Side-chain changes in a nanobody modelled against an Imm-5-like domain-containing protein

The target is an Imm-5-like domain-containing protein, or possibly one domain of it. Its site is a largely helical surface, rich in charged residues, with an adjoining loop. All structures and binding effects described here are predicted by computation rather than measured in the laboratory.

Target sequence: MSDRTTSKPKRKPKVNRDTEPGWRYHRLFAVKAAQEAGRVLAIFEKEHPEDDRPRVAIEAIQAWGDGVRTLGMVEVRRLALDAHAAAREAKTDAARFAARAAGQAVAVWHVPTHAMAVPMYVCKARHALTPKMKGKRTSVD

Starting nanobody: DVQLVESGGGLVQPGGSLRLSCAASESNFILNRMAWYRQGPGEQRELVAVIISDGSTNYADSVKGRFTISRDNAKNMVYLLMSNLRPEDTAVYYCNRSRLGPWGQGTQVTVSS

A model of the two together, with the target as the first chain:
Amino acid sequence: MSDRTTSKPKRKPKVNRDTEPGWRYHRLFAVKAAQEAGRVLAIFEKEHPEDDRPRVAIEAIQAWGDGVRTLGMVEVRRLALDAHAAAREAKTDAARFAARAAGQAVAVWHVPTHAMAVPMYVCKARHALTPKMKGKRTSVD
Amino acid sequence: DVQLVESGGGLVQPGGSLRLSCAASESNFILNRMAWYRQGPGEQRELVAVIISDGSTNYADSVKGRFTISRDNAKNMVYLLMSNLRPEDTAVYYCNRSRLGPWGQGTQVTVSS
Repeated sequence: MSDRTTSKPKRKPKVNRDTEPGWRYHRLFAVKAAQEAGRVLAIFEKEHPEDDRPRVAIEAIQAWGDGVRTLGMVEVRRLALDAHAAAREAKTDAARFAARAAGQAVAVWHVPTHAMAVPMYVCKARHALTPKMKGKRTSVD
Repeated sequence: DVQLVESGGGLVQPGGSLRLSCAASESNFILNRMAWYRQGPGEQRELVAVIISDGSTNYADSVKGRFTISRDNAKNMVYLLMSNLRPEDTAVYYCNRSRLGPWGQGTQVTVSS
């Protein structure tokens, strides 16, 4: 099984995410997901500046996607759970959705198709910033 | 990669002041949040102060009213002005964007009479 330590695994069901060359799209999806979630991270951090759980999740998946660190299942699960805990504690819907985007971004490590959920949460976060509180169309300039 | 270098620590008497500096190698969305942490002897690293890129700040209760975090985005610098220092402020101070490493060497602040 030396191929697992120096090259991609030969078994089809097992994939080493840190060394498998056929997963380069997986890492590209991770980087994109991190960048998308990063675009709304400030919404959460402005309201909860002391809480870095969404940032830590985004930074971890970004670094993994860039090839500058390794991640394992236990760490990924912890990062995602912590980001979703931050979302549950958020004061506004906009901050909640921003933290959800972070949790979904790190989950791309395990399931690449979660990358598609990140833009949806980004959209929800931005939409929640412009609520129809006065029956108004949009209040943004 | 981003590198963060802390400086400005030293020995000071209670009631004194120090200004810590943190130099960042580049500015990007990862640096939209910057924070100071400190670690006393035998203790875990704790969050001290946070600044967001829009200038919003937050402080640990133990330092409110005494410490001021600020940033100079043109110089990629973050500062911590510490006033009315107390012996319990003795620690190694670190800057980072989050509690996720890597960590620099930090800068030692020692407050003793």

Numbering is sequential along each chain and follows no antibody scheme. On the target, the site includes helical residues from Ala34 to Lys46 and from Asp52 to Gln62, with Pro49 and Glu50 in the loop between. All mutations are in the nanobody. Each mutant is compared with the parent, the best design so far, which is initially the starting sequence.

Changing serine 56 to tyrosine in CDR2 greatly decreases predicted affinity. The serine has no steady contact with the target, and the mutant cannot be docked with confidence. A bulky ring may be hard to accommodate here, but the contacts give no explanation.

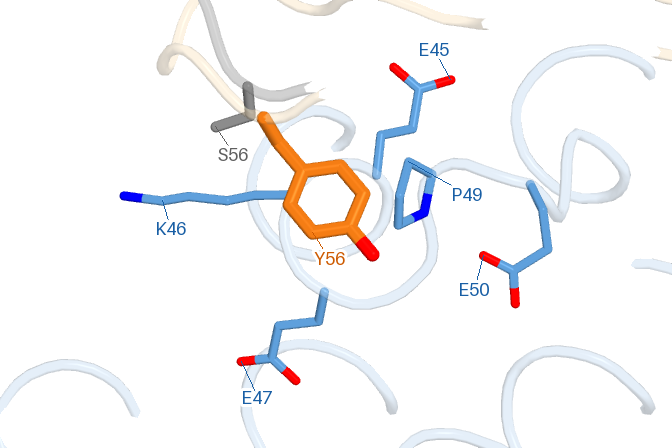
Serine 56 to tyrosine, overlaid on the parent's pose near target Lys46 and Pro49, with the old side chain gray, the new one orange and target residues blue. Each close-up shows one of several predicted models, with close polar atoms joined by dashes; only those that persist from model to model count as bonds in the text.

With arginine 33 to lysine in CDR1 and arginine 97 to isoleucine in CDR3, predicted affinity decreases sharply. In the parent, Arg33 lies against target Glu45 and Arg55 and hydrogen-bonds to the backbone of target Pro49, while Arg97 forms a salt bridge with target Glu59. Lysine keeps the charge without the branched guanidinium group, and isoleucine cannot form a salt bridge. No reliable pose emerges, and either mutation could be responsible.

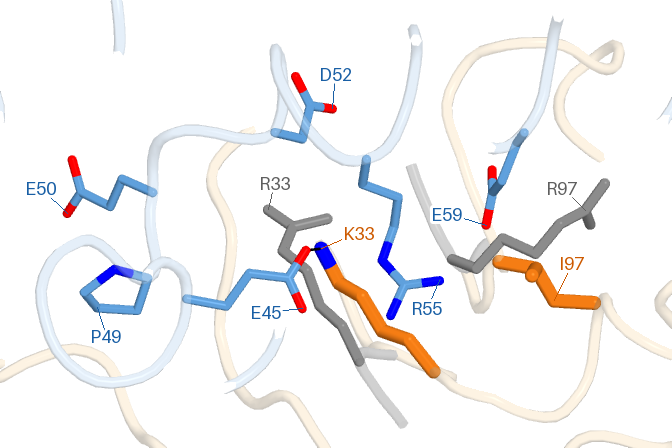
Arginine 33 to lysine and arginine 97 to isoleucine, with target Glu45, Pro49, Arg55 and Glu59.

Phenylalanine 29 to tryptophan in CDR1, together with leucine 100 to valine in CDR3, increases predicted affinity. Phe29 touches only target Gly38, whereas Trp29 also reaches Leu41 and Ile58 and makes a backbone hydrogen bond to Arg55. Glycine leaves room on a helix surface, which plausibly lets the larger ring reach these hydrophobic neighbours. Val100 keeps the leucine's contact with target Val56 but not with Glu59, and nanobody Ser98 loses its hydrogen bond to Glu59. The individual effects are not separated, and both mutations pass into the new parent.

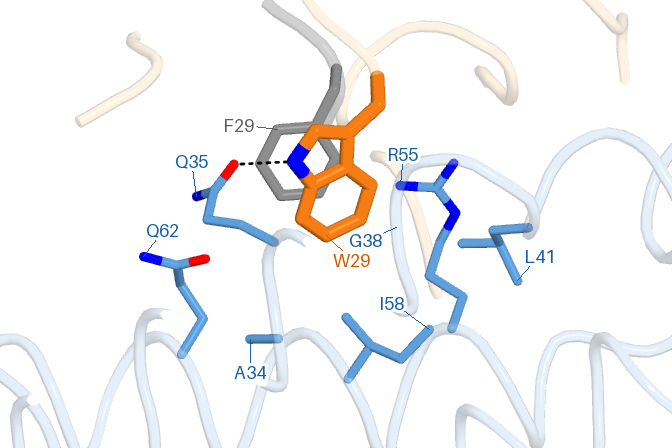
Phenylalanine 29 to tryptophan, with target Gly38, Leu41, Arg55 and Ile58.

Predicted affinity increases with asparagine 58 to phenylalanine in CDR2. The asparagine contacts target Pro49, and the phenylalanine covers Glu50 as well. Aromatic rings sit well against proline, which may outweigh the accompanying loss of the salt bridge between nanobody Asp54 and target Lys46. Phe58 is carried forward.

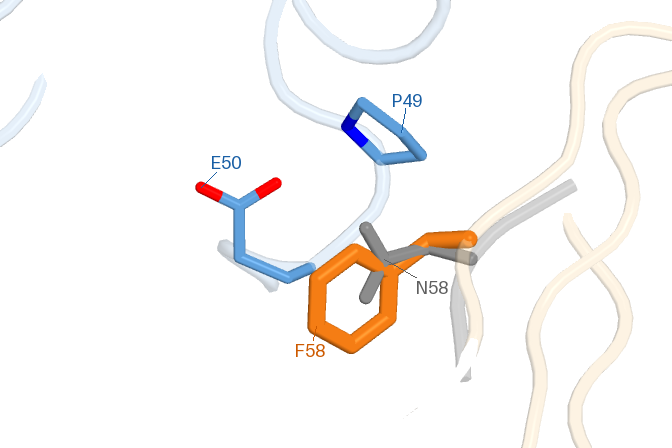
Asparagine 58 to phenylalanine, with target Pro49 and Glu50.

Isoleucine 30 to phenylalanine in CDR1 leaves predicted affinity essentially unchanged. The backbone hydrogen bond to target Arg55 persists, and the ring adds contact with target Glu59 and Gln62. These polar side chains may offer little reward for hydrophobic burial. The parent keeps Ile30.

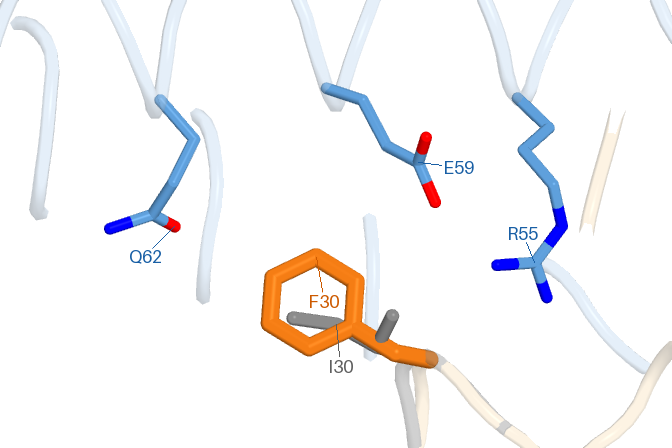
Isoleucine 30 to phenylalanine, with target Arg55, Glu59 and Gln62.

For serine 56 to threonine in CDR2, predicted affinity increases. The serine only grazes target Lys46 in the current parent, and the threonine brushes both Lys46 and Pro49. Such faint contacts hardly explain the gain, although a small branched side chain might steady the loop without the bulk of tyrosine. This mutant becomes the parent.

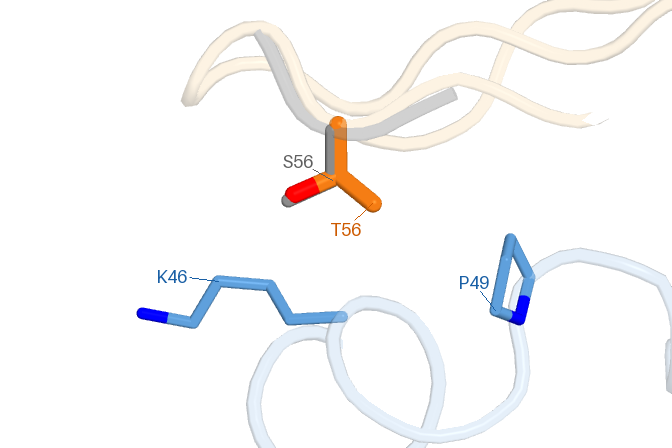
Serine 56 to threonine, with target Lys46 and Pro49.

Combining isoleucine 30 to phenylalanine with asparagine 32 to tyrosine, both in CDR1, produces a large decrease in predicted affinity. Position 30 loses its hydrogen bond to target Arg55, and Tyr32 only skims that residue, whereas Asn32 rests against target Ala42. Nanobody Trp29 also loses its contacts with target Gly38, Leu41 and Arg55, suggesting that the added rings displace the loop. Salt bridges from nanobody Arg33 to target Glu45 and from nanobody Asp54 to target Lys46 do not compensate, and Arg33 now lies near the like charge of target Arg55.

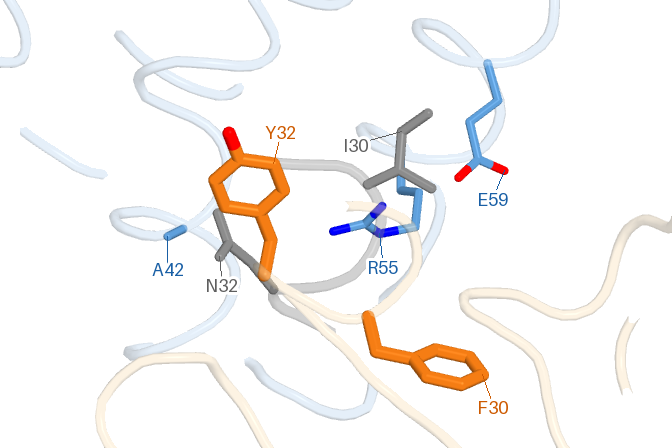
Isoleucine 30 to phenylalanine and asparagine 32 to tyrosine, with target Ala42, Arg55 and Glu59.

Predicted affinity decreases steeply when isoleucine 52 to asparagine is paired with phenylalanine 58 to arginine in CDR2. The parent's Ile52 lies across target Glu45, Lys46 and Pro49, and its Phe58 covers Pro49 and Glu50. The mutant has no dependable pose, perhaps because polar groups replace much of the hydrophobic cover around the proline.

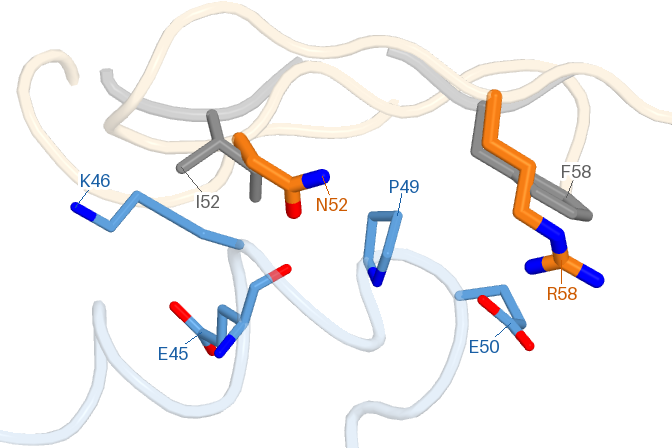
Isoleucine 52 to asparagine and phenylalanine 58 to arginine, overlaid on the parent's pose with target Glu45, Lys46, Pro49 and Glu50.

The mutant carrying arginine 33 to isoleucine in CDR1 and serine 98 to leucine in CDR3 shows a large decrease in predicted affinity. The isoleucine side chain cannot reproduce the hydrogen bond to target Pro49, and leucine adds hydrophobic bulk where serine meets the charged target residues Asp52 and Arg55. The model cannot place this mutant reliably, and the two effects remain entangled.

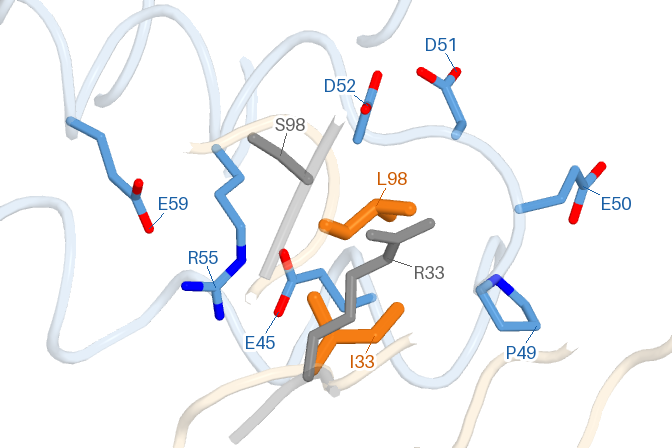
Arginine 33 to isoleucine and serine 98 to leucine, overlaid on the parent's pose with target Glu45, Pro49, Asp52 and Arg55.

Predicted affinity is about the same after isoleucine 52 to valine in CDR2. The shorter side chain still meets target Glu45 and Lys46 but no longer reaches Pro49. That contact appears dispensable when the residue stays branched and hydrophobic. The parent retains Ile52.

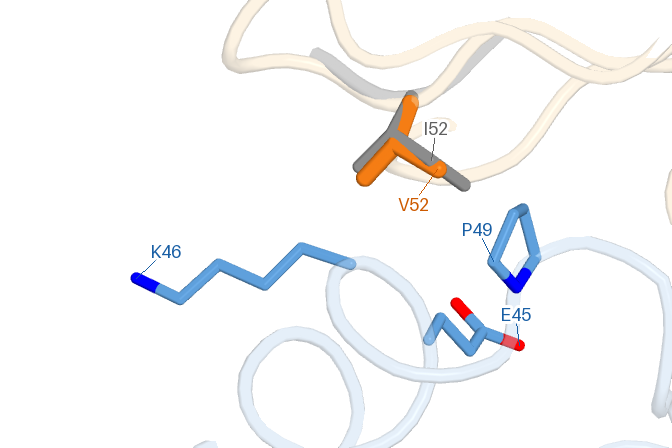
Isoleucine 52 to valine, with target Glu45, Lys46 and Pro49.

On its own, asparagine 32 to tyrosine in CDR1 decreases predicted affinity. Both residues contact target Ala42, so the contacts do not reveal the cause. The decrease is smaller than when Phe30 is also present, suggesting that the loop tolerates the two rings together especially poorly.

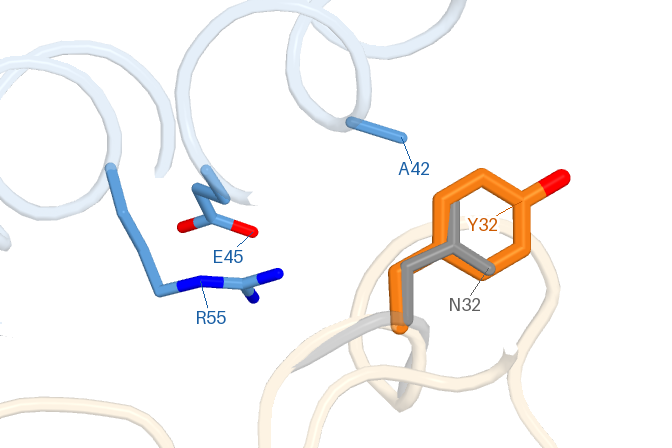
Asparagine 32 to tyrosine, with target Ala42, Glu45 and Arg55.

Arginine 33 to glutamate in CDR1 greatly decreases predicted affinity. The docking becomes uncertain as a hydrogen-bond donor for the backbone of target Pro49 gives way to a negative charge near target Glu45. This single mutation shows that the position matters by itself. The earlier lysine and isoleucine mutants are consistent with a need for arginine, though each carries a second change.

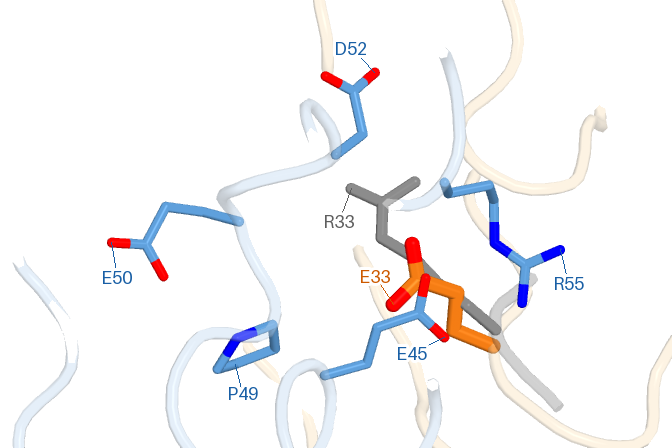
Arginine 33 to glutamate, overlaid on the parent's pose with target Glu45, Pro49 and Arg55.

A large decrease in predicted affinity follows isoleucine 52 to asparagine alone in CDR2. Firm contacts with target Glu45, Lys46 and Pro49 become marginal, and nanobody Trp29 loses its hold on target Gly38, Leu41 and Arg55. Nanobody Asp54 regains its salt bridge to target Lys46, while nanobody Arg33 approaches the like-charged target Arg55. Since valine is tolerated and is similar in size to asparagine, polarity is the likelier problem.

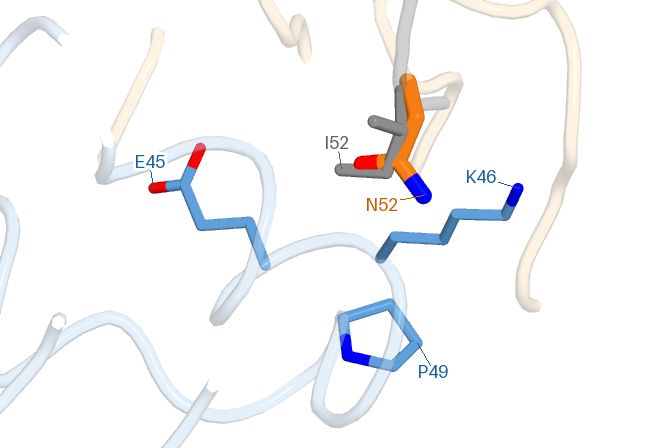
Isoleucine 52 to asparagine, with target Glu45, Lys46 and Pro49.

When arginine 33 to tryptophan in CDR1 accompanies arginine 97 to methionine in CDR3, predicted affinity decreases greatly. The parent's Arg97 lies along target Arg55, despite their like charges, and pairs with target Glu59. Methionine cannot make that salt bridge, and the rigid tryptophan is unlikely to mimic the reach of Arg33 to target Pro49. With no trustworthy pose, the loss cannot be divided between them.

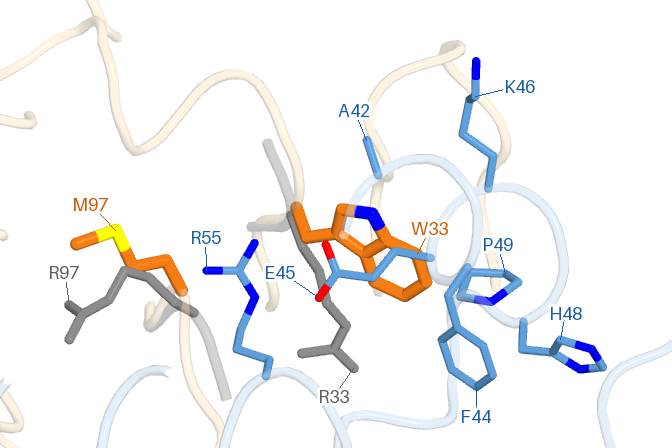
Arginine 33 to tryptophan and arginine 97 to methionine, overlaid on the parent's pose with target Glu45, Pro49 and Arg55.

Isoleucine 30 to proline in CDR1 makes no clear difference to predicted affinity. Its backbone hydrogen bond to target Arg55 gives way to a glancing contact. Nanobody Trp29 loses contact with target Leu41 and its own bond to Arg55, and nanobody Arg97 no longer rests against Arg55. A hydrogen bond from nanobody Asn32 to target Glu45 and the restored salt bridge from Asp54 to target Lys46 may offset these losses. Ile30 stays.

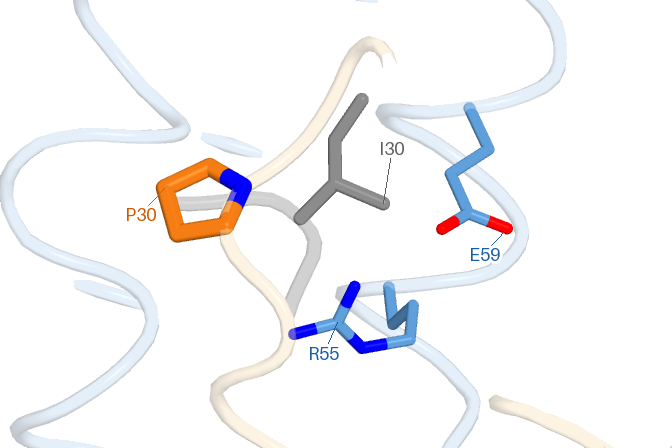
Isoleucine 30 to proline, with target Arg55 and Glu59.

Tryptophan 29 to asparagine in CDR1, made with valine 50 to phenylalanine in CDR2, decreases predicted affinity by a wide margin. Asn29 keeps none of the tryptophan's contacts, and Phe50 has only a tenuous contact with target Pro49, against which the valine fits. The nanobody shifts, its Ile30 loses the bond to target Arg55, and its Arg33 and Ile52 disengage from Pro49. New interactions, including Arg33 with target Glu45 and Thr56 with target Lys46, do not make up the loss. Lost hydrophobic contact at position 29 and crowding at position 50 are both plausible causes.

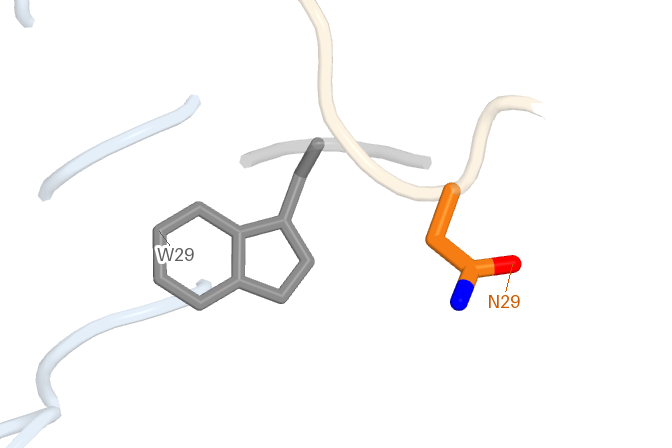
Tryptophan 29 to asparagine, with the parent overlaid on the new pose and no target residue close enough to be drawn.

With arginine 99 to lysine in CDR3, predicted affinity holds roughly steady. Lysine preserves the side-chain contact, salt bridge and backbone hydrogen bond with target Asp52, although nanobody Arg97 fits less closely against target Glu59. Either positive residue seems to serve, and the parent keeps Arg99.

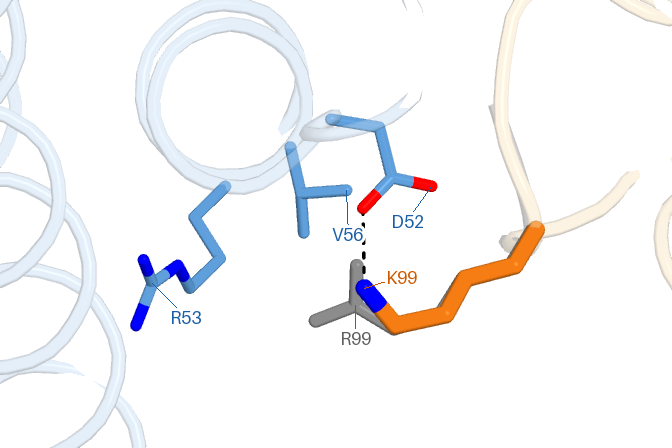
Arginine 99 to lysine, with target Asp52, Arg53 and Val56.

Predicted affinity decreases greatly for valine 50 to tyrosine in CDR2 combined with arginine 97 to glutamine in CDR3. A large ring replaces the compact valine against target Pro49, and a neutral amide replaces the salt-bridge partner of target Glu59. The mutant's placement is unresolved. Both changes resemble those in earlier unfavorable pairs, but neither is tested alone.

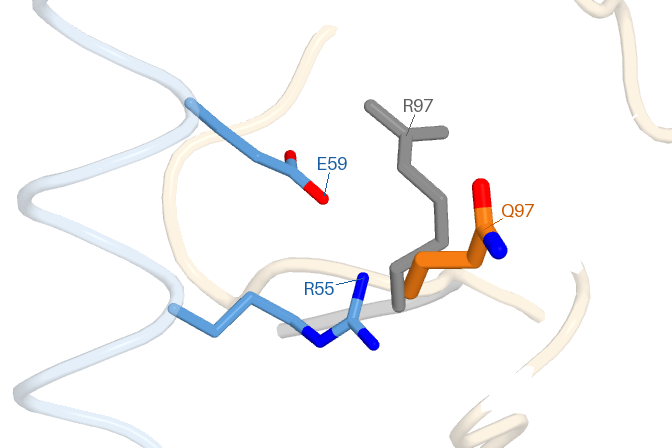
Arginine 97 to glutamine, overlaid on the parent's pose with target Arg55 and Glu59.

The best design carries phenylalanine 29 to tryptophan, serine 56 to threonine, asparagine 58 to phenylalanine and leucine 100 to valine. Its predicted affinity is far higher than that of the starting nanobody, and its interface is modelled with confidence.

Final nanobody: DVQLVESGGGLVQPGGSLRLSCAASESNWILNRMAWYRQGPGEQRELVAVIISDGTTFYADSVKGRFTISRDNAKNMVYLLMSNLRPEDTAVYYCNRSRVGPWGQGTQVTVSS

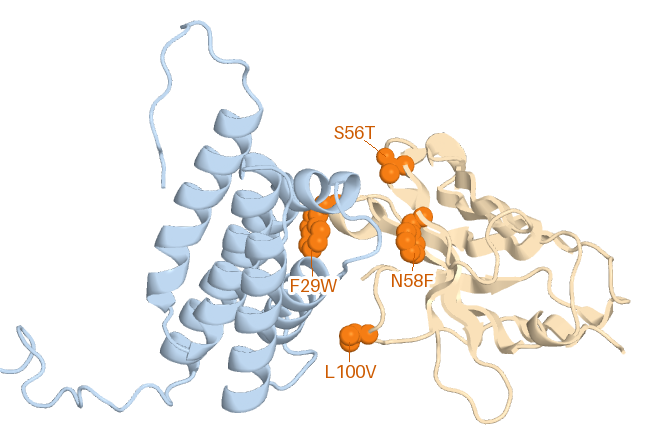
The whole final complex, with the target pale blue, the nanobody pale orange and the side chains that differ from the start as orange spheres.

The predictions favor a nanobody that covers two hydrophobic spots on this charged target. Trp29, introduced together with Val100, fills the surface formed by target Gly38, Leu41 and Ile58. Around target Pro49, the preferred residues are a branched hydrophobic side chain at position 52, phenylalanine at 58 and threonine at 56, with compact valine retained at 50. The favored polar contacts come from Arg33 to the backbone of target Pro49, from arginine or lysine at 99 to target Asp52, and probably from Arg97 to target Glu59. Position 30 tolerates varied side chains.

The predictions disfavor a negative charge at nanobody position 33, asparagine at 52 and tyrosine at 32 or 56. On the weaker evidence of paired mutations, they also argue against rings at 50, leucine at 98, a small polar residue at 29 and loss of the charge at 97. Added salt bridges elsewhere do not rescue predicted affinity in the mutants where position 29 loses its hold on the Gly38 surface.